A nanobody against an HdeA/HdeB family protein

How can a binder grip a surface that mixes oily side chains with charged ones? This largely helical site on an HdeA/HdeB family protein from Methylobacterium posed that problem, with methionine and leucine lying among arginine, lysine and glutamate. Covering nonpolar groups is generally favorable, but taking water away from a charge has a cost.

The target sequence was: MAVFGRAPMARGLRVAPATALATVMLLLPGMRSATAADFDCVGFLRMHGLLRRASTACGFTEYNPAIVDRARICFDALGSRRGTEEVQSGVAEFERLRSTRHHDAVCAMLAAKFSMVVRP

The starting nanobody was: EVQLLESGGGEVQPGGSLRLSCAASGFTFSSSFMHWYRQAPGKQREWVSTITSGGSTYYASSVKGRFTISRDNAKNTLYLQMSSLRAEDTAVYYCAKFKSEDLWGDDDDYWGQGTLVTVKP

All structures and changes in binding here came from prediction, not measurement. Each design made replacements in the template, meaning the best nanobody so far.

The first design was W104Q+D108T, in the CDR3 loop. The binder's Trp104 had rested against target Arg46, Leu50, Gly90 and Glu93, while its Asp108 had no consistent partner. Predicted affinity fell, and no reliable pose emerged. Losing the broad indole ring was a plausible cause, though the two replacements were not separated.

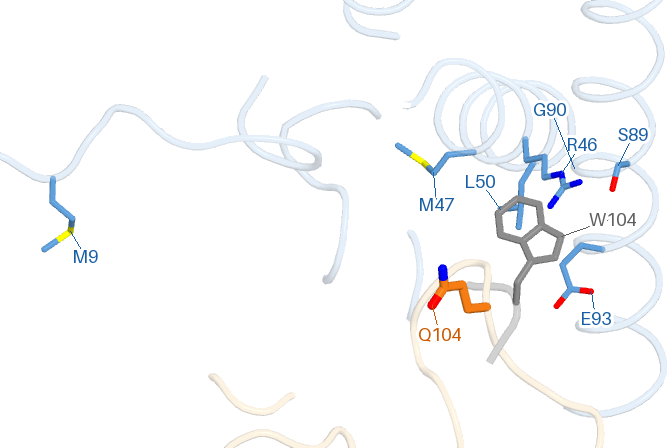
W104Q near target Arg46, Leu50 and Glu93, with the old side chain gray, the new one orange and target residues blue. Each close-up shows one of several predicted models, with close polar atoms joined by dashes; the text counts only contacts that most of the models share.

F98R replaced a CDR3 ring that lay against target Arg101, Ala105 and Met109. The predicted effect was strongly negative. The binder could not be placed with confidence, perhaps because a positive charge suited neither the nonpolar patch nor the target's arginine.

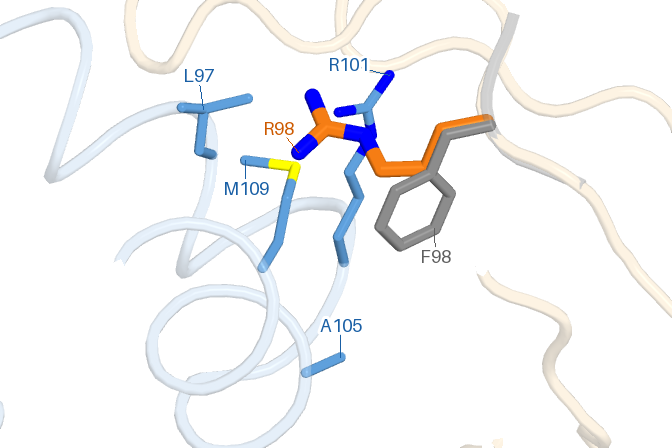
F98R laid onto the template's pose, beside target Arg101, Ala105 and Met109.

L103F enlarged a CDR3 leucine that touched target Leu50 and Phe114. Predicted affinity rose. The phenylalanine kept both partners and also reached target Met47, Leu97, Met109 and Leu110, apparently filling a hydrophobic pocket more completely. This design became the template.

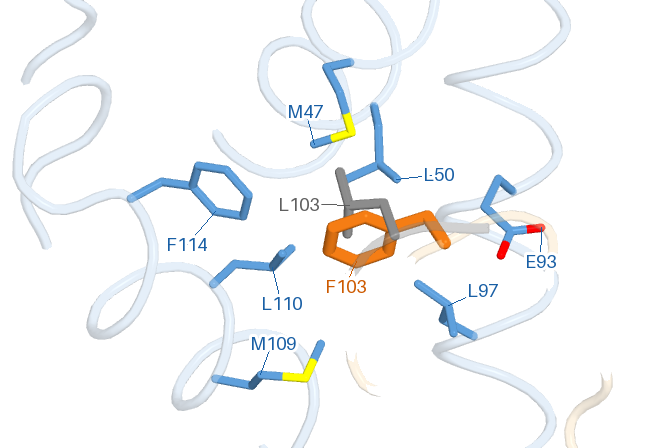
L103F among target Met47, Leu50, Leu97 and Phe114.

F33L+F103W changed that pocket residue together with the binder's Phe33, in CDR1, which had met target Met109, Ala112 and Lys113. By the model, this design was less likely to bind. Its pose was uncertain; tryptophan may have been too bulky, or leucine too small.

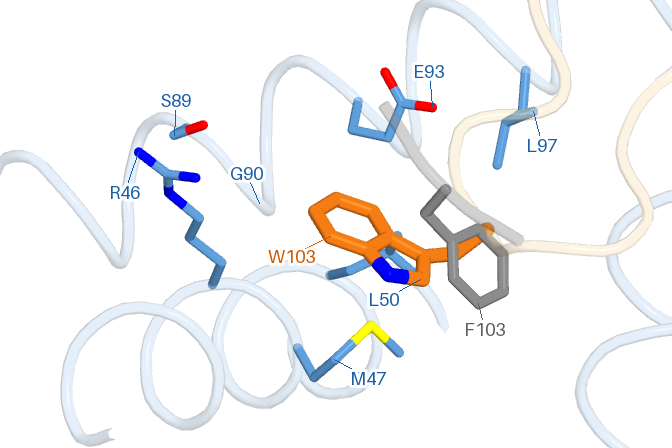
F103W laid onto the template's pose, near target Met47, Leu50 and Leu97.

F98L put a smaller nonpolar residue where the ring had covered target Arg101, Ala105 and Met109. Predicted affinity fell sharply, with no dependable pose. Taken with the arginine result, this suggested that the position needed a broad aromatic face.

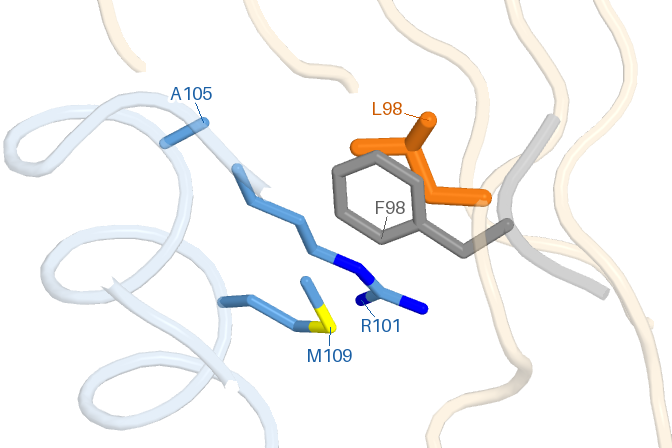
F98L beside target Arg101, Ala105 and Met109.

W104E removed an indole that, in this template, lay along target Arg46, Met47, Leu50, Gly90 and Glu93 and hydrogen-bonded to Ser89. The replacement was expected to reduce affinity. No trustworthy pose resulted, but lost packing and an acid near the target's Glu93 were reasonable suspects.

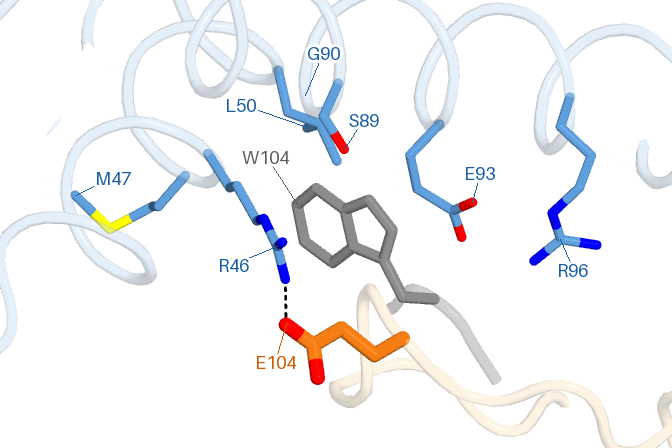
W104E near target Arg46, Ser89 and Glu93.

F98W+G105E enlarged the ring facing target Arg101, Ala105 and Met109 and replaced a CDR3 glycine that grazed target Arg96. The predicted effect was positive. Trp98 kept the same partners, and Glu105 made a backbone hydrogen bond with target Arg96. Elsewhere, the binder's Tyr58 reached target Ala112, while its Glu101 and Asp107 gained hydrogen bonds to target Lys113 and Thr100, respectively. Either replacement could have been responsible, and both entered the template.

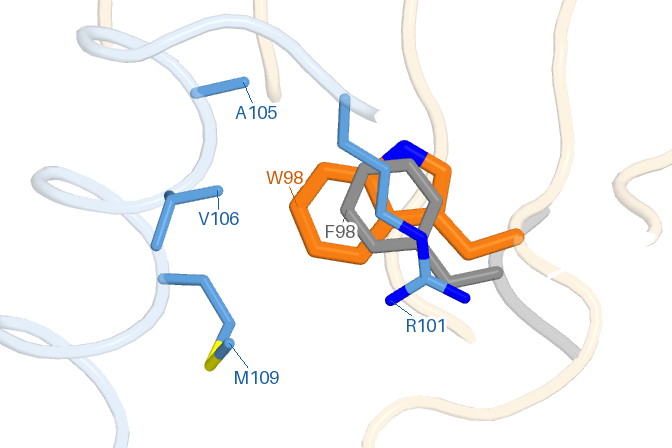
F98W beside target Arg101, Ala105 and Met109.

Y58F took the hydroxyl off a CDR2 tyrosine lying against target Ala108 and Ala112. Predicted affinity was essentially unchanged. Phenylalanine touched the same alanines, so the hydroxyl seemed dispensable. The template kept tyrosine.

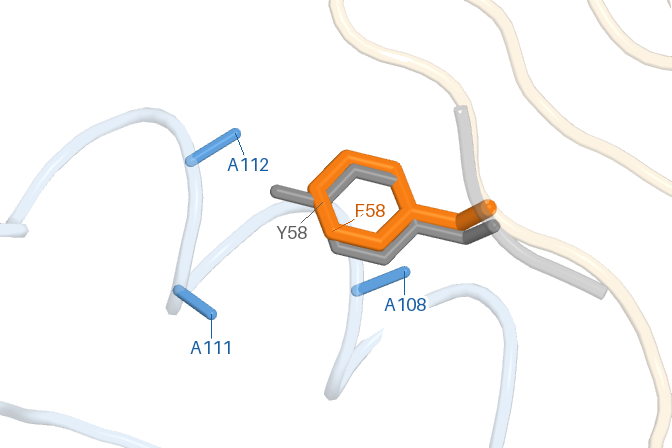
Y58F beside target Ala108 and Ala112.

F103W+W104A altered both the binder's Phe103, seated in the hydrophobic pocket, and its Trp104, bonded to target Ser89 and Glu93. The model made this design far less likely to bind. The pose shifted, leaving Trp103 without a steady partner and Ala104 only brushing target Arg96. A tryptophan at one position apparently could not stand in for one at the next.

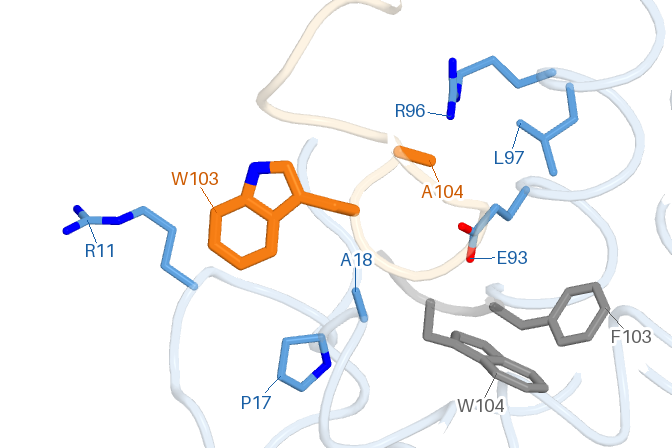
F103W+W104A near target Glu93, Arg96 and Leu97, with the old binder laid onto the new pose.

D107G removed a CDR3 aspartate that formed salt bridges with target Arg96 and Arg101 and a hydrogen bond with Thr100. Predicted affinity rose greatly. Glycine made no lasting contact, but the interface rearranged: the binder's Glu46 met target His102, and its Thr50 and Tyr58 met target Met109. Meanwhile the binder's Tyr58, Phe103 and Glu105 let go of target Ala108, Met109 and Arg96, respectively. The contacts alone did not explain so large a gain. Perhaps glycine let the loop relax, and the salt bridges had scarcely repaid the cost of shedding water. This became the template.

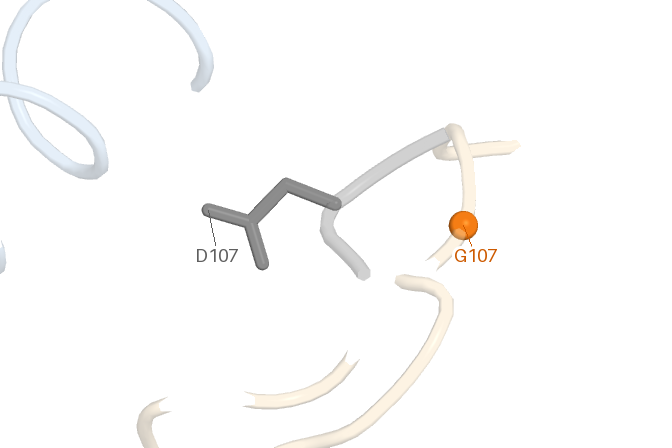
D107G with the old binder laid onto the new pose and no target residue close enough to draw.

W104R exchanged the indole spanning target Arg46, Met47, Ser89, Gly90 and Glu93 for a flexible cation. The predicted effect was negative. Arginine merely skimmed target Met47 and formed no salt bridge, while the binder's Asp106 came close to the like charge of target Glu93. A long side chain was seemingly no substitute for the ring.

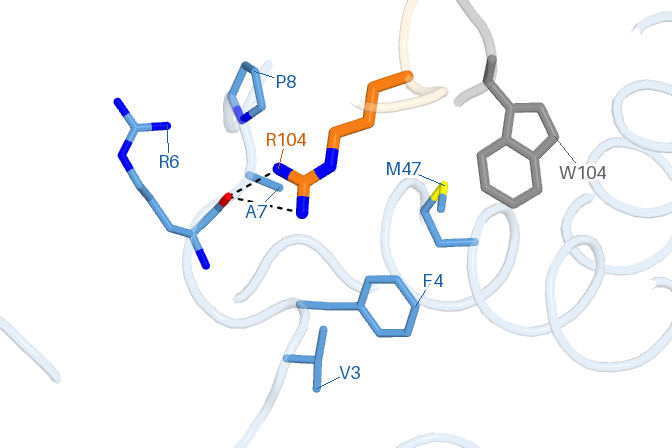
W104R near target Arg6 and Met47, with the old binder laid onto the new pose.

W98F+D109L changed two CDR3 partners of target Arg101: Trp98, which also covered target Ala105 and Met109, and Asp109, which supplied a salt bridge. Predicted affinity fell steeply, and the pose was unresolved. Because phenylalanine had served in earlier templates, suspicion fell on the lost salt bridge, although that replacement was never tested alone.

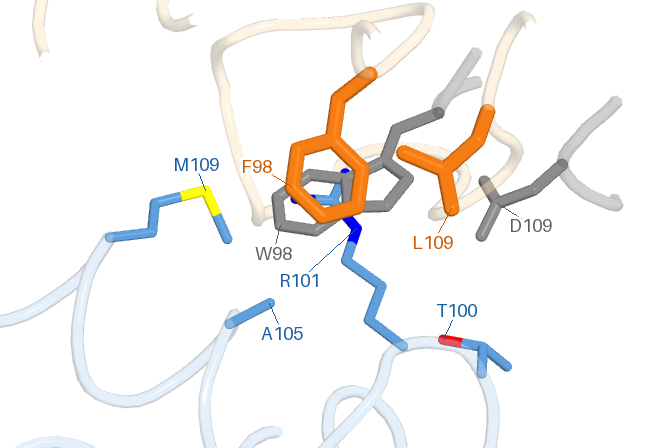
W98F+D109L around target Arg101, Ala105 and Met109.

F103H+E105Q replaced the pocket ring, then among target Met47, Leu50, Glu93, Leu97, Leu110 and Phe114, and a glutamate that scarcely reached target Arg96. The pair was expected to reduce affinity greatly. His103 held no steady contact, Gln105 stayed marginal, and the binder's Trp104 lost its bond to target Ser89. Histidine was probably too polar for this pocket, though the glutamine may have contributed.

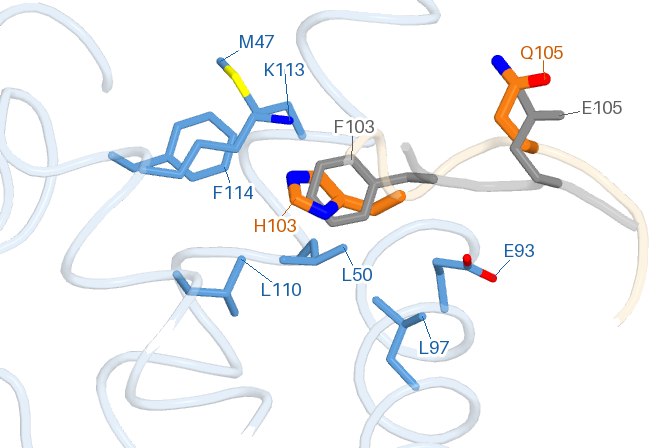
F103H+E105Q near target Met47, Leu50, Leu97 and Phe114.

S100E+E101Q changed CDR3 residues that made backbone hydrogen bonds with target Arg101 and Lys113, respectively. The predicted effect was large and negative. In a shifted pose, the binder's Glu100 had no stable partner and its Gln101 bonded to target Arg101 instead. The original pair may have helped to hold the loop in register.

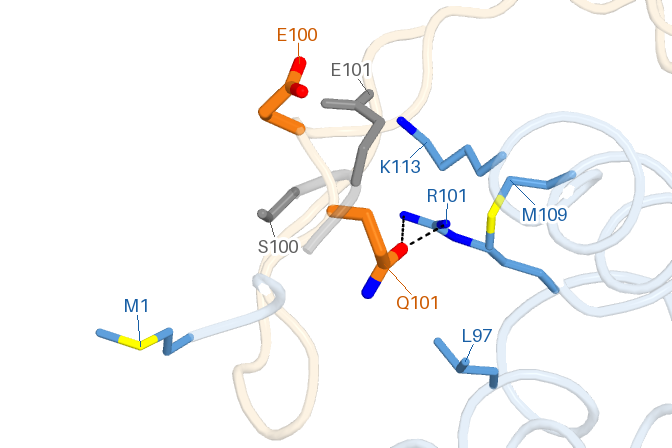
S100E+E101Q near target Arg101, Met109 and Lys113.

W104I+E105Q replaced the tryptophan bonded to target Ser89 and Glu93, along with the glutamate at the edge of target Arg96. This design was much less likely to bind, by the model. Ile104 touched target Met47, Leu50 and Glu93 but made neither hydrogen bond, and Gln105 gained a backbone bond with target Arg96. The binder's Phe103 traded target Met47 and Leu50 for Met109, hinting that the indole had also helped to seat its neighbor.

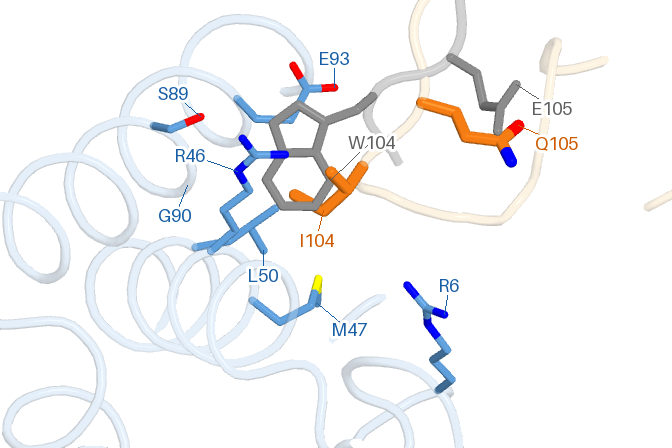
W104I+E105Q near target Met47, Leu50, Ser89 and Glu93.

W98R+W104K put cations in place of two tryptophans, one against target Arg101 and Met109, the other against target Arg46 and Met47. Predicted affinity fell a long way, and no convincing pose was found. Both replacements exchanged aromatic surface for positive charge near a target arginine, a likely source of trouble.

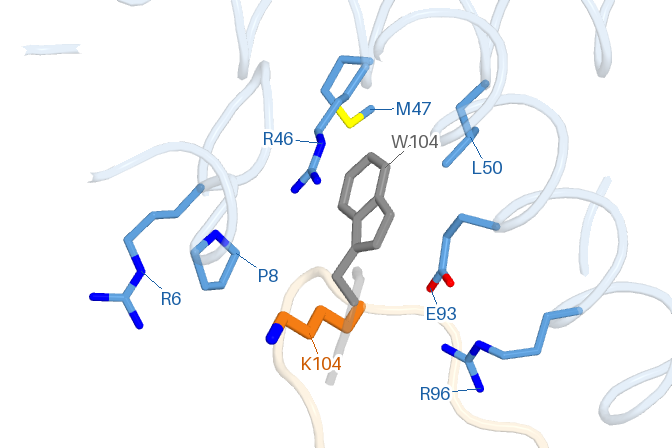
W104K laid onto the template's pose, near target Arg46, Met47 and Glu93.

E101F put a ring where the binder's glutamate had made a backbone hydrogen bond with target Lys113. The replacement was expected to reduce affinity severely. With no reliable pose, contacts could not explain this, though an acid may have been useful near that lysine.

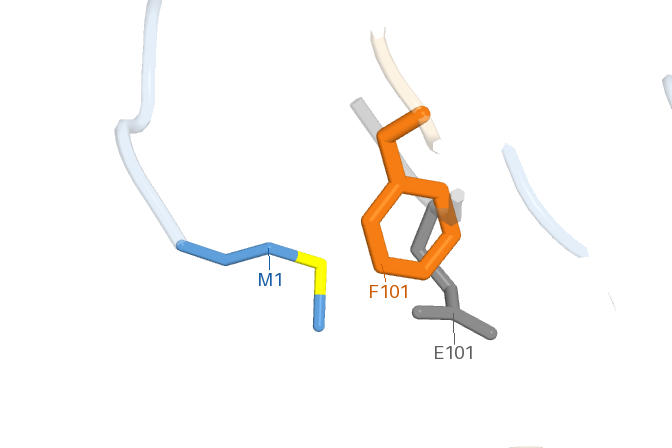
E101F laid onto the template's pose, with target Met1.

F103W+W104S enlarged the ring in the hydrophobic pocket and shrank the residue bonded to target Ser89 and Glu93. The predicted effect was heavily negative. Trp103 touched target Leu97, Met109, Leu110, Lys113 and Phe114 but missed Met47 and Leu50, and the binder's Ser104 found no regular partner. One side of the site appeared to have been left uncovered.

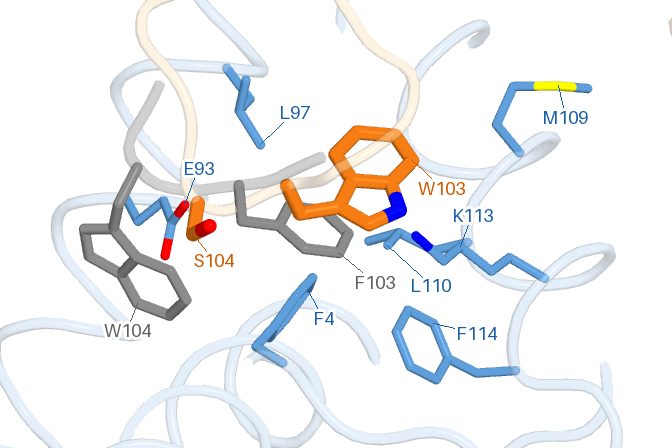
F103W+W104S near target Leu97, Leu110 and Phe114.

The best design overall carried F98W+L103F+G105E+D107G. It had a confidently modelled interface, and its predicted affinity was far above that of the starting nanobody.

Its sequence was: EVQLLESGGGEVQPGGSLRLSCAASGFTFSSSFMHWYRQAPGKQREWVSTITSGGSTYYASSVKGRFTISRDNAKNTLYLQMSSLRAEDTAVYYCAKWKSEDFWEDGDDYWGQGTLVTVKP

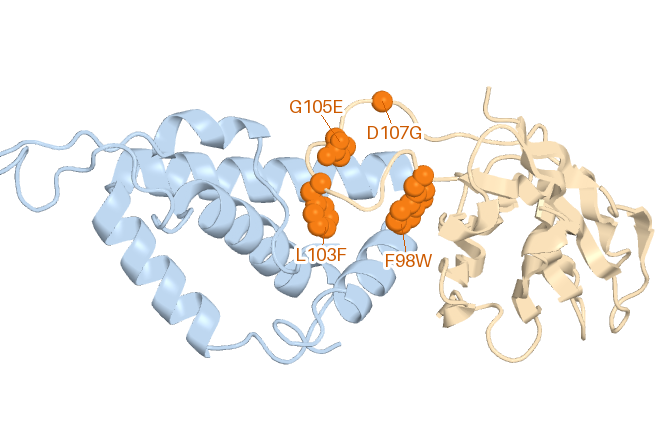
The whole final complex, with the target pale blue, the binder pale orange and the side chains changed from the start as orange spheres.

For this target, the predictions favored three aromatic anchors in the binder's CDR3. Position 98 called for a broad ring over target Arg101, Ala105 and Met109, with tryptophan in the best design. Position 103 suited phenylalanine, in the pocket lined by target Met47, Leu50, Leu97, Leu110 and Phe114. Position 104 needed tryptophan, which combined packing with a hydrogen bond to target Ser89.

Around these anchors, the predictions favored glycine at binder position 107 and keeping Glu101. They also supported keeping the binder's Phe33, Ser100 and Asp109, though only through paired replacements, while position 58 accepted tyrosine or phenylalanine. They argued against small, polar or charged residues at the anchors, and against assuming that every salt bridge was worth keeping.